The surface this binder covered, on a SnoaL-like domain-containing protein, was largely hydrophobic: a helical stretch rich in aliphatic and aromatic side chains, flanked by loops, strands and another helix, with a few charged groups among them. The binder was a 63-residue minibinder. All structures and binding effects described here are model predictions, and experiments might show something different.

Target: MSTLRTVFDNVAGFYAGLDTQPLERLSALYHPNALLVDPFGQHQGLPAIQRYFAHLLENTAQCYFTVDDPVCDTHRFAMSWTMHWSHPRIAGGKPLSLSGCSIVEVQQTHITHQRDFYDAGEMIYEHLPVLGWAIRHVKRRVCA

Starting binder: MSEEEKGLRALAEAFVAVYDMHGEELTEEKIEQWLEDMRERPGMTDSQLERVRELLRIFKAES

In silico complex, binder last:
């Protein structure tokens, strides 16, 4: 089993049970100097990544991922996923899903760079039925 | 409260909640970028966008 495959298995397992995981495990997955980038911002270094996950879990009632098998290169892999989440202040707390993918770069046994790709508008408002009559047909990317 | 106002409040609250989830600041610049993008599509009037802007500032101050 390649080192890259082992890193994928560990990160996919962590994400699959994200809302039940001890966040101390992040130091076993992410390099101290790792960079995590998403459509809303970026998180440079393990302390910032730990704060990102803590905010995510503090503010969601449910949060876990279904992660598909990866496409691997020598030092990186790409994985598609579905995020299963809920937030008490969004859509009355009903369970939501969001599809996306990540490109993950690895040195030795730790992630050094991760870029998450997903539609920010889909996350915020495409599930809102009151506005769905106008907004569901409008796909926009709003970059920081 | 009207159905329209309920929808605009839900939208503003979702913006704030999602930015809070990401640990990111919903800056005035980001608010204006989102509002301008939503202006380009049918279904959002200038008055609705103005109301969302006001609600975002209110909810952002509360978060």
């Amino acid at each position: 089993m390649s080192t890259l495959r082992t890193v994928f298995d560990n990160v996919a397992g962590f994400y699959a049970g994200l809302d039940t995981q001890p966040l101390e495990r992040l130091s076993a997955l992410y390099h101290p100097n790792a960079l995590l980038v998403d459509p809303f911002g970026q998180h440079q270094g393990l302390p910032a990544i730990q704060r990102y996950f803590a905010h995510l879990l503090e503010n969601t009632a449910q949060c876990y991922f279904t992660v598909d098998d990866p496409v691997c290169d020598t030092h990186r892999f790409a994985m598609s996923w579905t995020m299963h989440w809920s937030h008490p202040r969004i859509a009355g707390g009903k369970p939501l899903s969001l599809s996306g993918c990540s490109i993950v770069e690895v040195q030795q046994t730790h992630i050094t760079h991760q870029r998450d790709f997903y539609d920010a508008g889909e996350m915020i408002y495409e599930h809102l039925p009151v506005l769905g009559w106008a907004i569901r047909h409008v796909k926009r990317r709003v970059c920081a | 409260m009207s159905e329209e106002e309920k929808g605009l409040r839900a939208l503003a609250e979702a913006f704030v909640a999602v930015y809070d989830m990401h640990g990111e600041e919903l800056t005035e610049e980001k608010i204006e970028q989102w509002l301008e993008d939503m202006r380009e599509r049918p279904g959002m009037t200038d008055s609705q966008l103005e109301r969302v802007r006001e609600l975002l500032r209110i909810f952002k101050a509360e978060s």

The binder's first helix ran from the target's L128 and L131, past I124 and F40, to W85 and H87. Its second helix laid W34 against target residues A120, G121, I124 and Y125. Each mutant was compared with the template, meaning the best design up to that point.

The first mutant carried T45N, and predicted affinity fell. Neither side chain at this binder loop position held a steady contact with the target. Elsewhere, binder A14 traded the target's I124 for I90, and W34 lost target A120 and G121, so the effect may have been indirect.

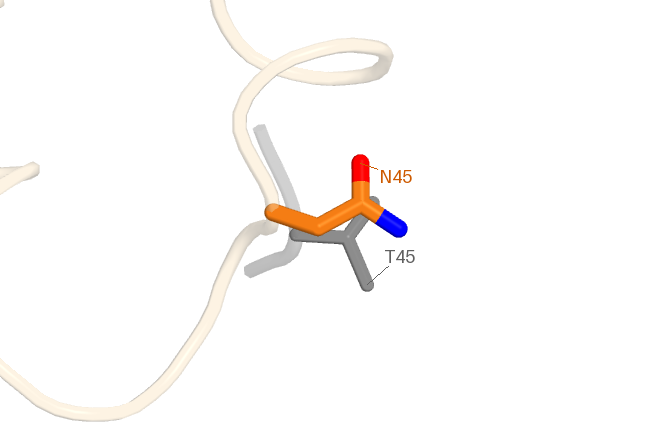
T45N, with no target residue near enough to draw; close-ups show old side chains in gray, new ones in orange and target residues in blue. In every panel, a dashed line is a polar contact in that particular model; a bond that most other predictions lack is treated as absent in the text.

With E24H and D37N together, the modelled interface deteriorated. In the binder's loop, E24 had rested on target F40 and G41. Histidine kept both, reached Q42 and hydrogen-bonded to the target's D38, H43 and G41 backbone. Position 37 made no steady contact either way, while binder A14 lost target I124. The added bonds do not explain the decline, and neither mutation can be singled out.

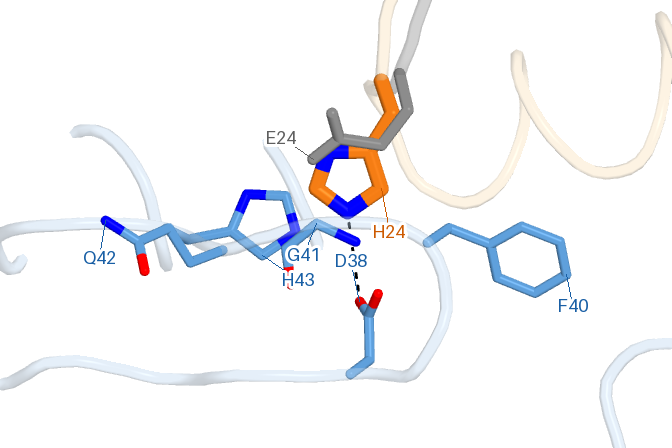
E24H beside target D38, F40, G41, Q42 and H43.

Pairing K30Q with Q33S left computed binding about the same. Both sat on the binder's second helix, where K30 only grazed target F40. Neither replacement engaged the target steadily, so there was probably little to gain or lose.

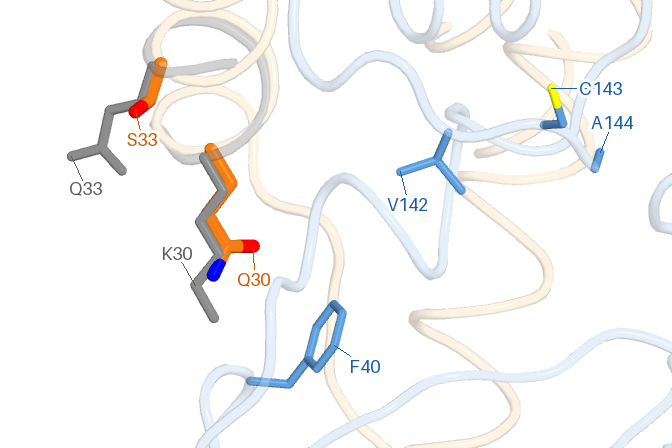
K30Q and Q33S with target F40, V142, C143 and A144.

E24M lowered predicted affinity. Methionine kept the glutamate's contacts with target F40 and G41 and added H43, but binder A14 again lost target I124. Both replacements at position 24 had touched more of the target without any benefit.

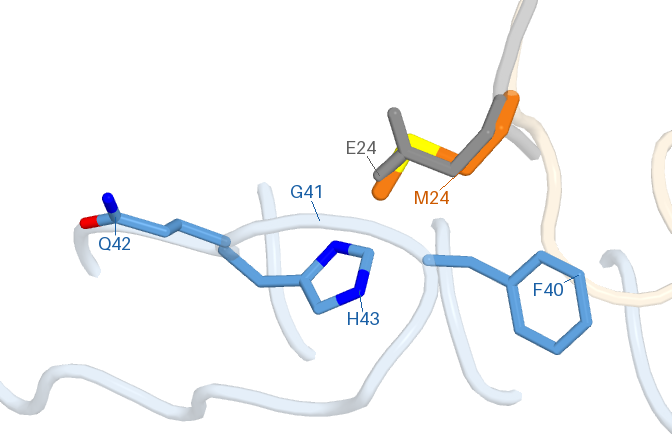
E24M near target F40, G41, Q42 and H43.

The modelled interface improved with E13T, which became the template. On the binder's first helix, threonine lay against target R89 just as glutamate had. The only new feature, binder R41 approaching the like-charged target K139, would hardly help, so the contacts leave this gain unexplained.

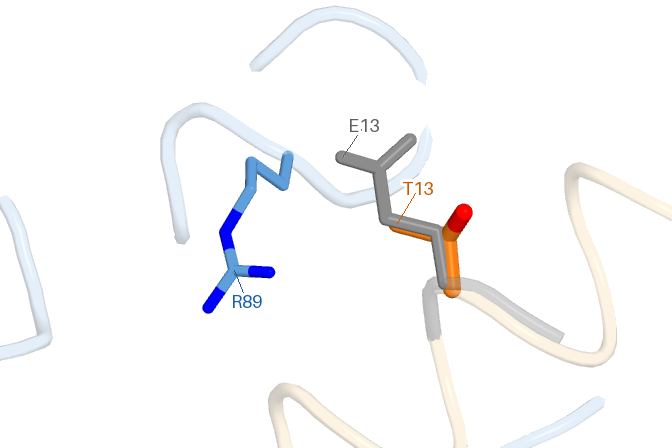
E13T next to target R89.

L11Y sent computed binding sharply down. Leucine on the first helix had nestled among target Y125, L128 and L131. Tyrosine kept all three and hydrogen-bonded to Y125, but binder A14 and W34 both lost contacts. The larger ring may have displaced the binder from this greasy patch.

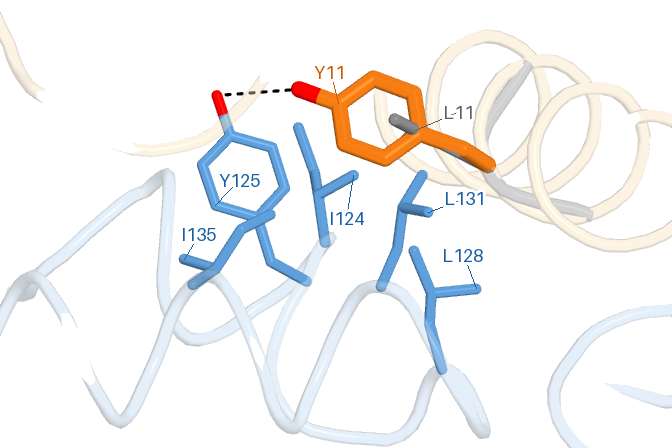
L11Y among target I124, Y125, L128, L131 and I135.

Predicted affinity fell steeply for V18W with G43W, and the mutant could not be placed on the target with confidence. Binder V18 had fitted against target F40, M123 and I124, while loop residue G43 had skimmed target A134 and V138. Either tryptophan could have been too bulky.

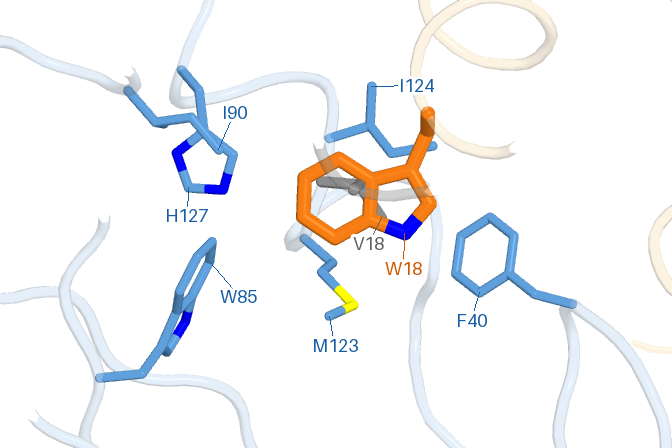
V18W with target F40, W85, I90, M123, I124 and H127.

After M21Y, the modelled interface deteriorated badly, again with no reliable binding position. At the end of the binder's first helix, M21 had made a backbone hydrogen bond to target L56 and leaned on T60 and W85. A rigid ring presumably could not follow the path of the flexible methionine.

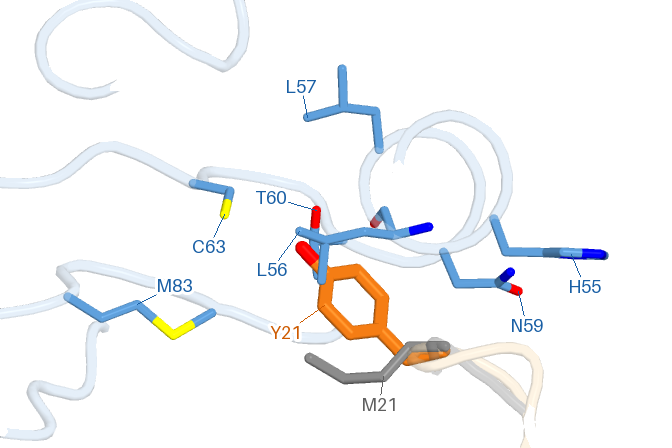
M21Y laid onto the earlier design's pose, near target H55, L56, N59, T60 and M83.

Computed binding went down with G43I. Isoleucine reached target I135 and V138, where glycine had made only glancing contact. Binder W34 gained a hydrogen bond to target Y125 but lost A120 and G121, and binder A14 lost target I124. The loop may have needed glycine's small size or backbone freedom.

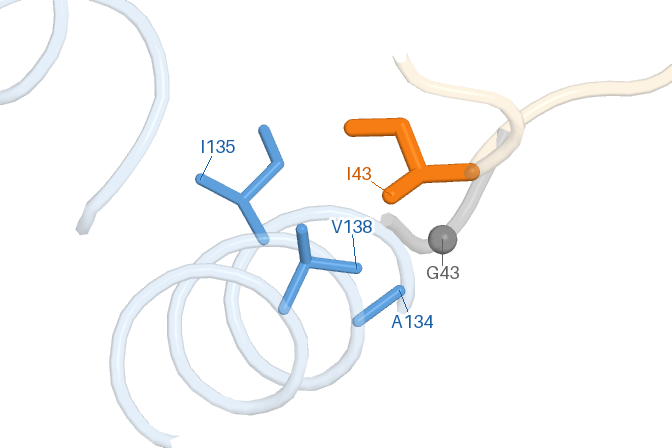
G43I facing target A134, I135 and V138.

P42L raised predicted affinity and was carried forward alongside E13T. At the end of the binder's second helix, proline had touched target V138, whereas leucine settled against Y125 and I135. Binder D37 now hydrogen-bonded to target Y125, binder R41 formed a salt bridge with target D119, and M21 picked up target H87. Replacing the constrained proline probably let this helix sit better.

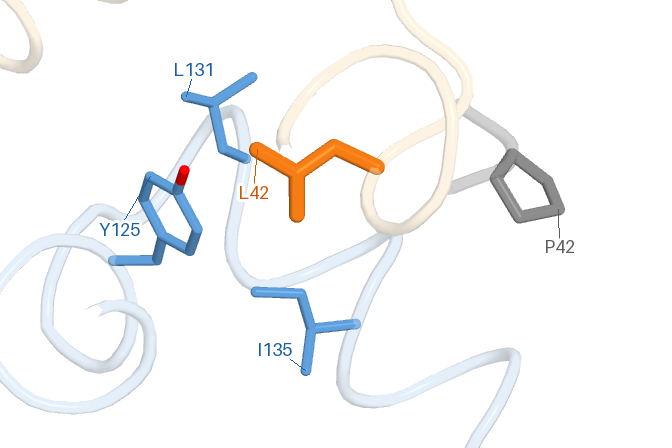
P42L with target Y125, L131 and I135, the old binder laid onto the new pose.

M44L made no real difference to the modelled interface and was not kept. Methionine in this binder loop had no steady partner, and leucine merely brushed target L131.

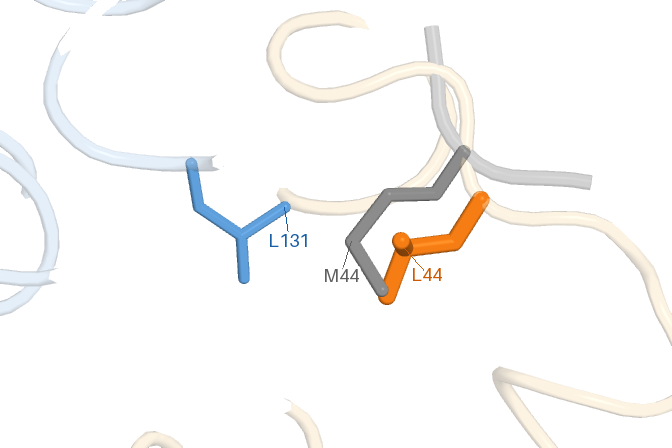
M44L near target L131.

When A10I and F15W were combined on the first helix, predicted affinity fell. Isoleucine firmed up alanine's faint contact with target L128. Tryptophan kept phenylalanine's partners, target I124 and Y125, and spread onto F40, A120 and G121. Meanwhile binder W34 lost target G121, I124 and Y125. The two tryptophans may have competed for one surface, although A10I could also have contributed.

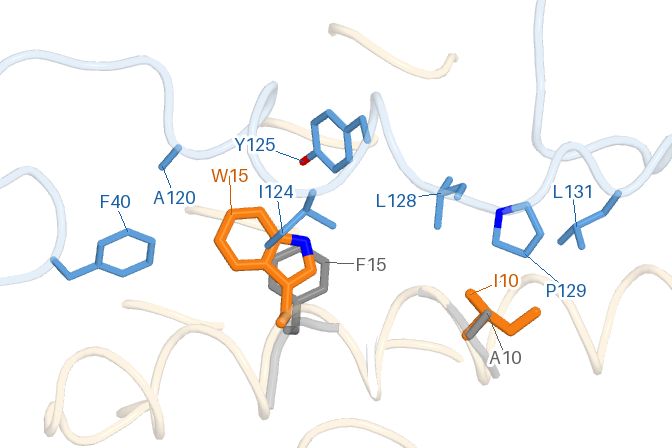
F15W and A10I with target F40, A120, I124, Y125 and L128.

Computed binding went up with F15V plus M44L, and both joined the template. Valine kept target I124 but gave up Y125, and L44 now lay on target I135. Binder W34 gained target F40, D37 closed on target Y125, and A14 reached target I90. Since M44L alone had been neutral, F15V was the likely driver, perhaps by making room for the second helix.

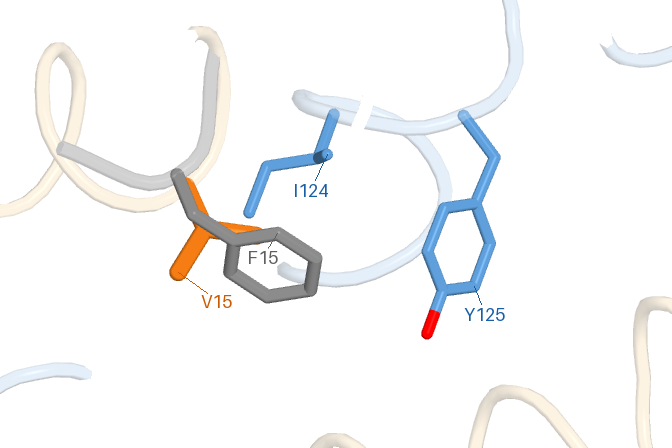
F15V beside target I124 and Y125.

M21W brought a large drop in predicted affinity. Tryptophan still hydrogen-bonded to the backbone of target L56, kept W85 and H87 and added M123, but it abandoned N59 and T60. Binder A14 and A17 lost target I90 and H87, respectively, suggesting that the ring had nudged the first helix out of place.

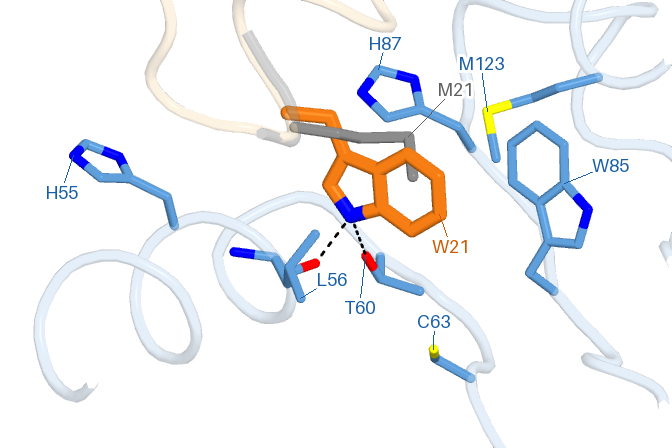
M21W among target L56, T60, W85, H87 and M123.

With D37R, computed binding went down. Aspartate on the second helix had both touched and hydrogen-bonded to target Y125, while arginine only skirted A120, G121 and Y125. Binder M38 lost target Y125 too, and the salt bridge from binder R41 to target D119 disappeared. Putting a second positive charge one turn from R41 plausibly upset this polar network.

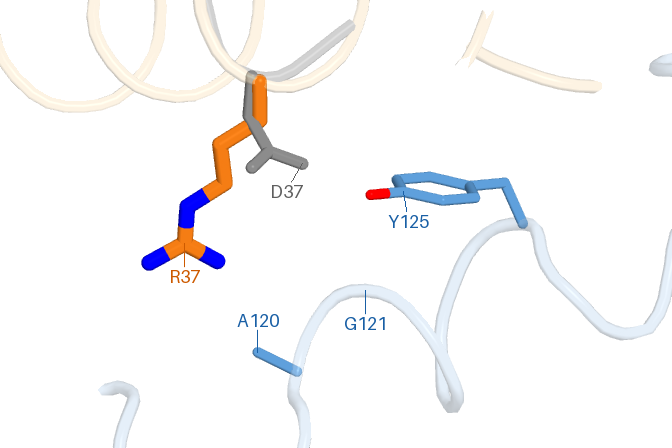
D37R near target A120, G121 and Y125.

The modelled interface deteriorated under L11M and M21F. Methionine at position 11 held only target L128, losing Y125 and L131. Phenylalanine at 21 gained target M83 and M123 but lost N59, H87 and the backbone bond to L56. Either could be responsible, though the result fitted the poor showing of other aromatics at 21.

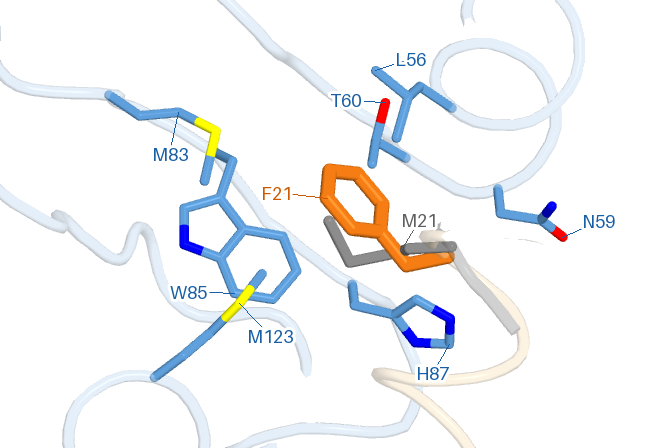
M21F with target L56, N59, T60, M83, W85, H87 and M123.

Predicted affinity fell with W34R. The tryptophan had covered target F40, A120, G121, I124 and Y125, whereas arginine lost F40 and made only weak contact with the rest. A slender, charged side chain was probably a poor substitute for a broad ring on this mostly nonpolar surface.

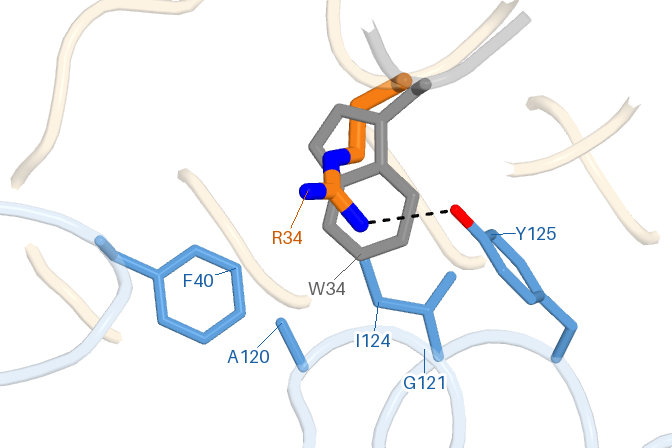
W34R against target F40, A120, G121, I124 and Y125.

The best design overall carried E13T, F15V, P42L and M44L. Its modelled interface was far better than the starting one and was predicted with confidence.

Final binder: MSEEEKGLRALATAVVAVYDMHGEELTEEKIEQWLEDMRERLGLTDSQLERVRELLRIFKAES

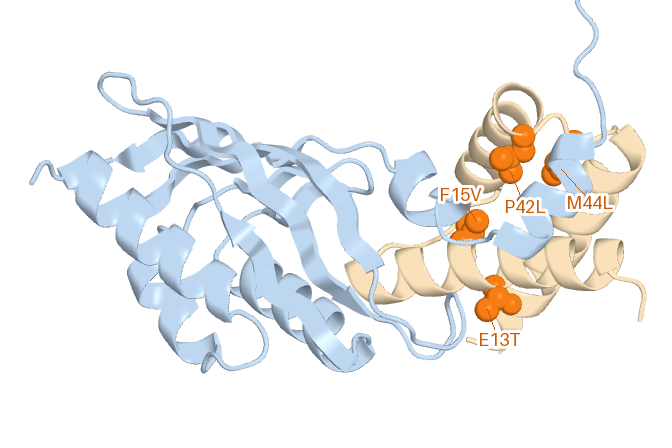
The final complex, with the target in pale blue, the binder in pale orange and side chains that differ from the start as orange spheres.

For this target, the predictions favor a first helix with modestly sized hydrophobic side chains: leucine at 11 against target Y125, L128 and L131, valine at 15 on I124, and valine at 18 among F40, M123 and I124. Position 21 suits a flexible methionine between target L56, T60, W85 and H87, and threonine is preferred to glutamate at 13.

On the second helix, they favor tryptophan at 34 over the target's A120 to Y125 stretch, aspartate at 37 and leucine at 42 against target Y125, and arginine at 41 paired with target D119. They argue against aromatics at binder positions 11 and 21, extra bulk at 15 or 43, arginine at 34 or 37, and the replacements tried at 24 and 45. Added contacts often came with lower predicted affinity, so a new side chain is best judged by whether the rest of the binder stays seated.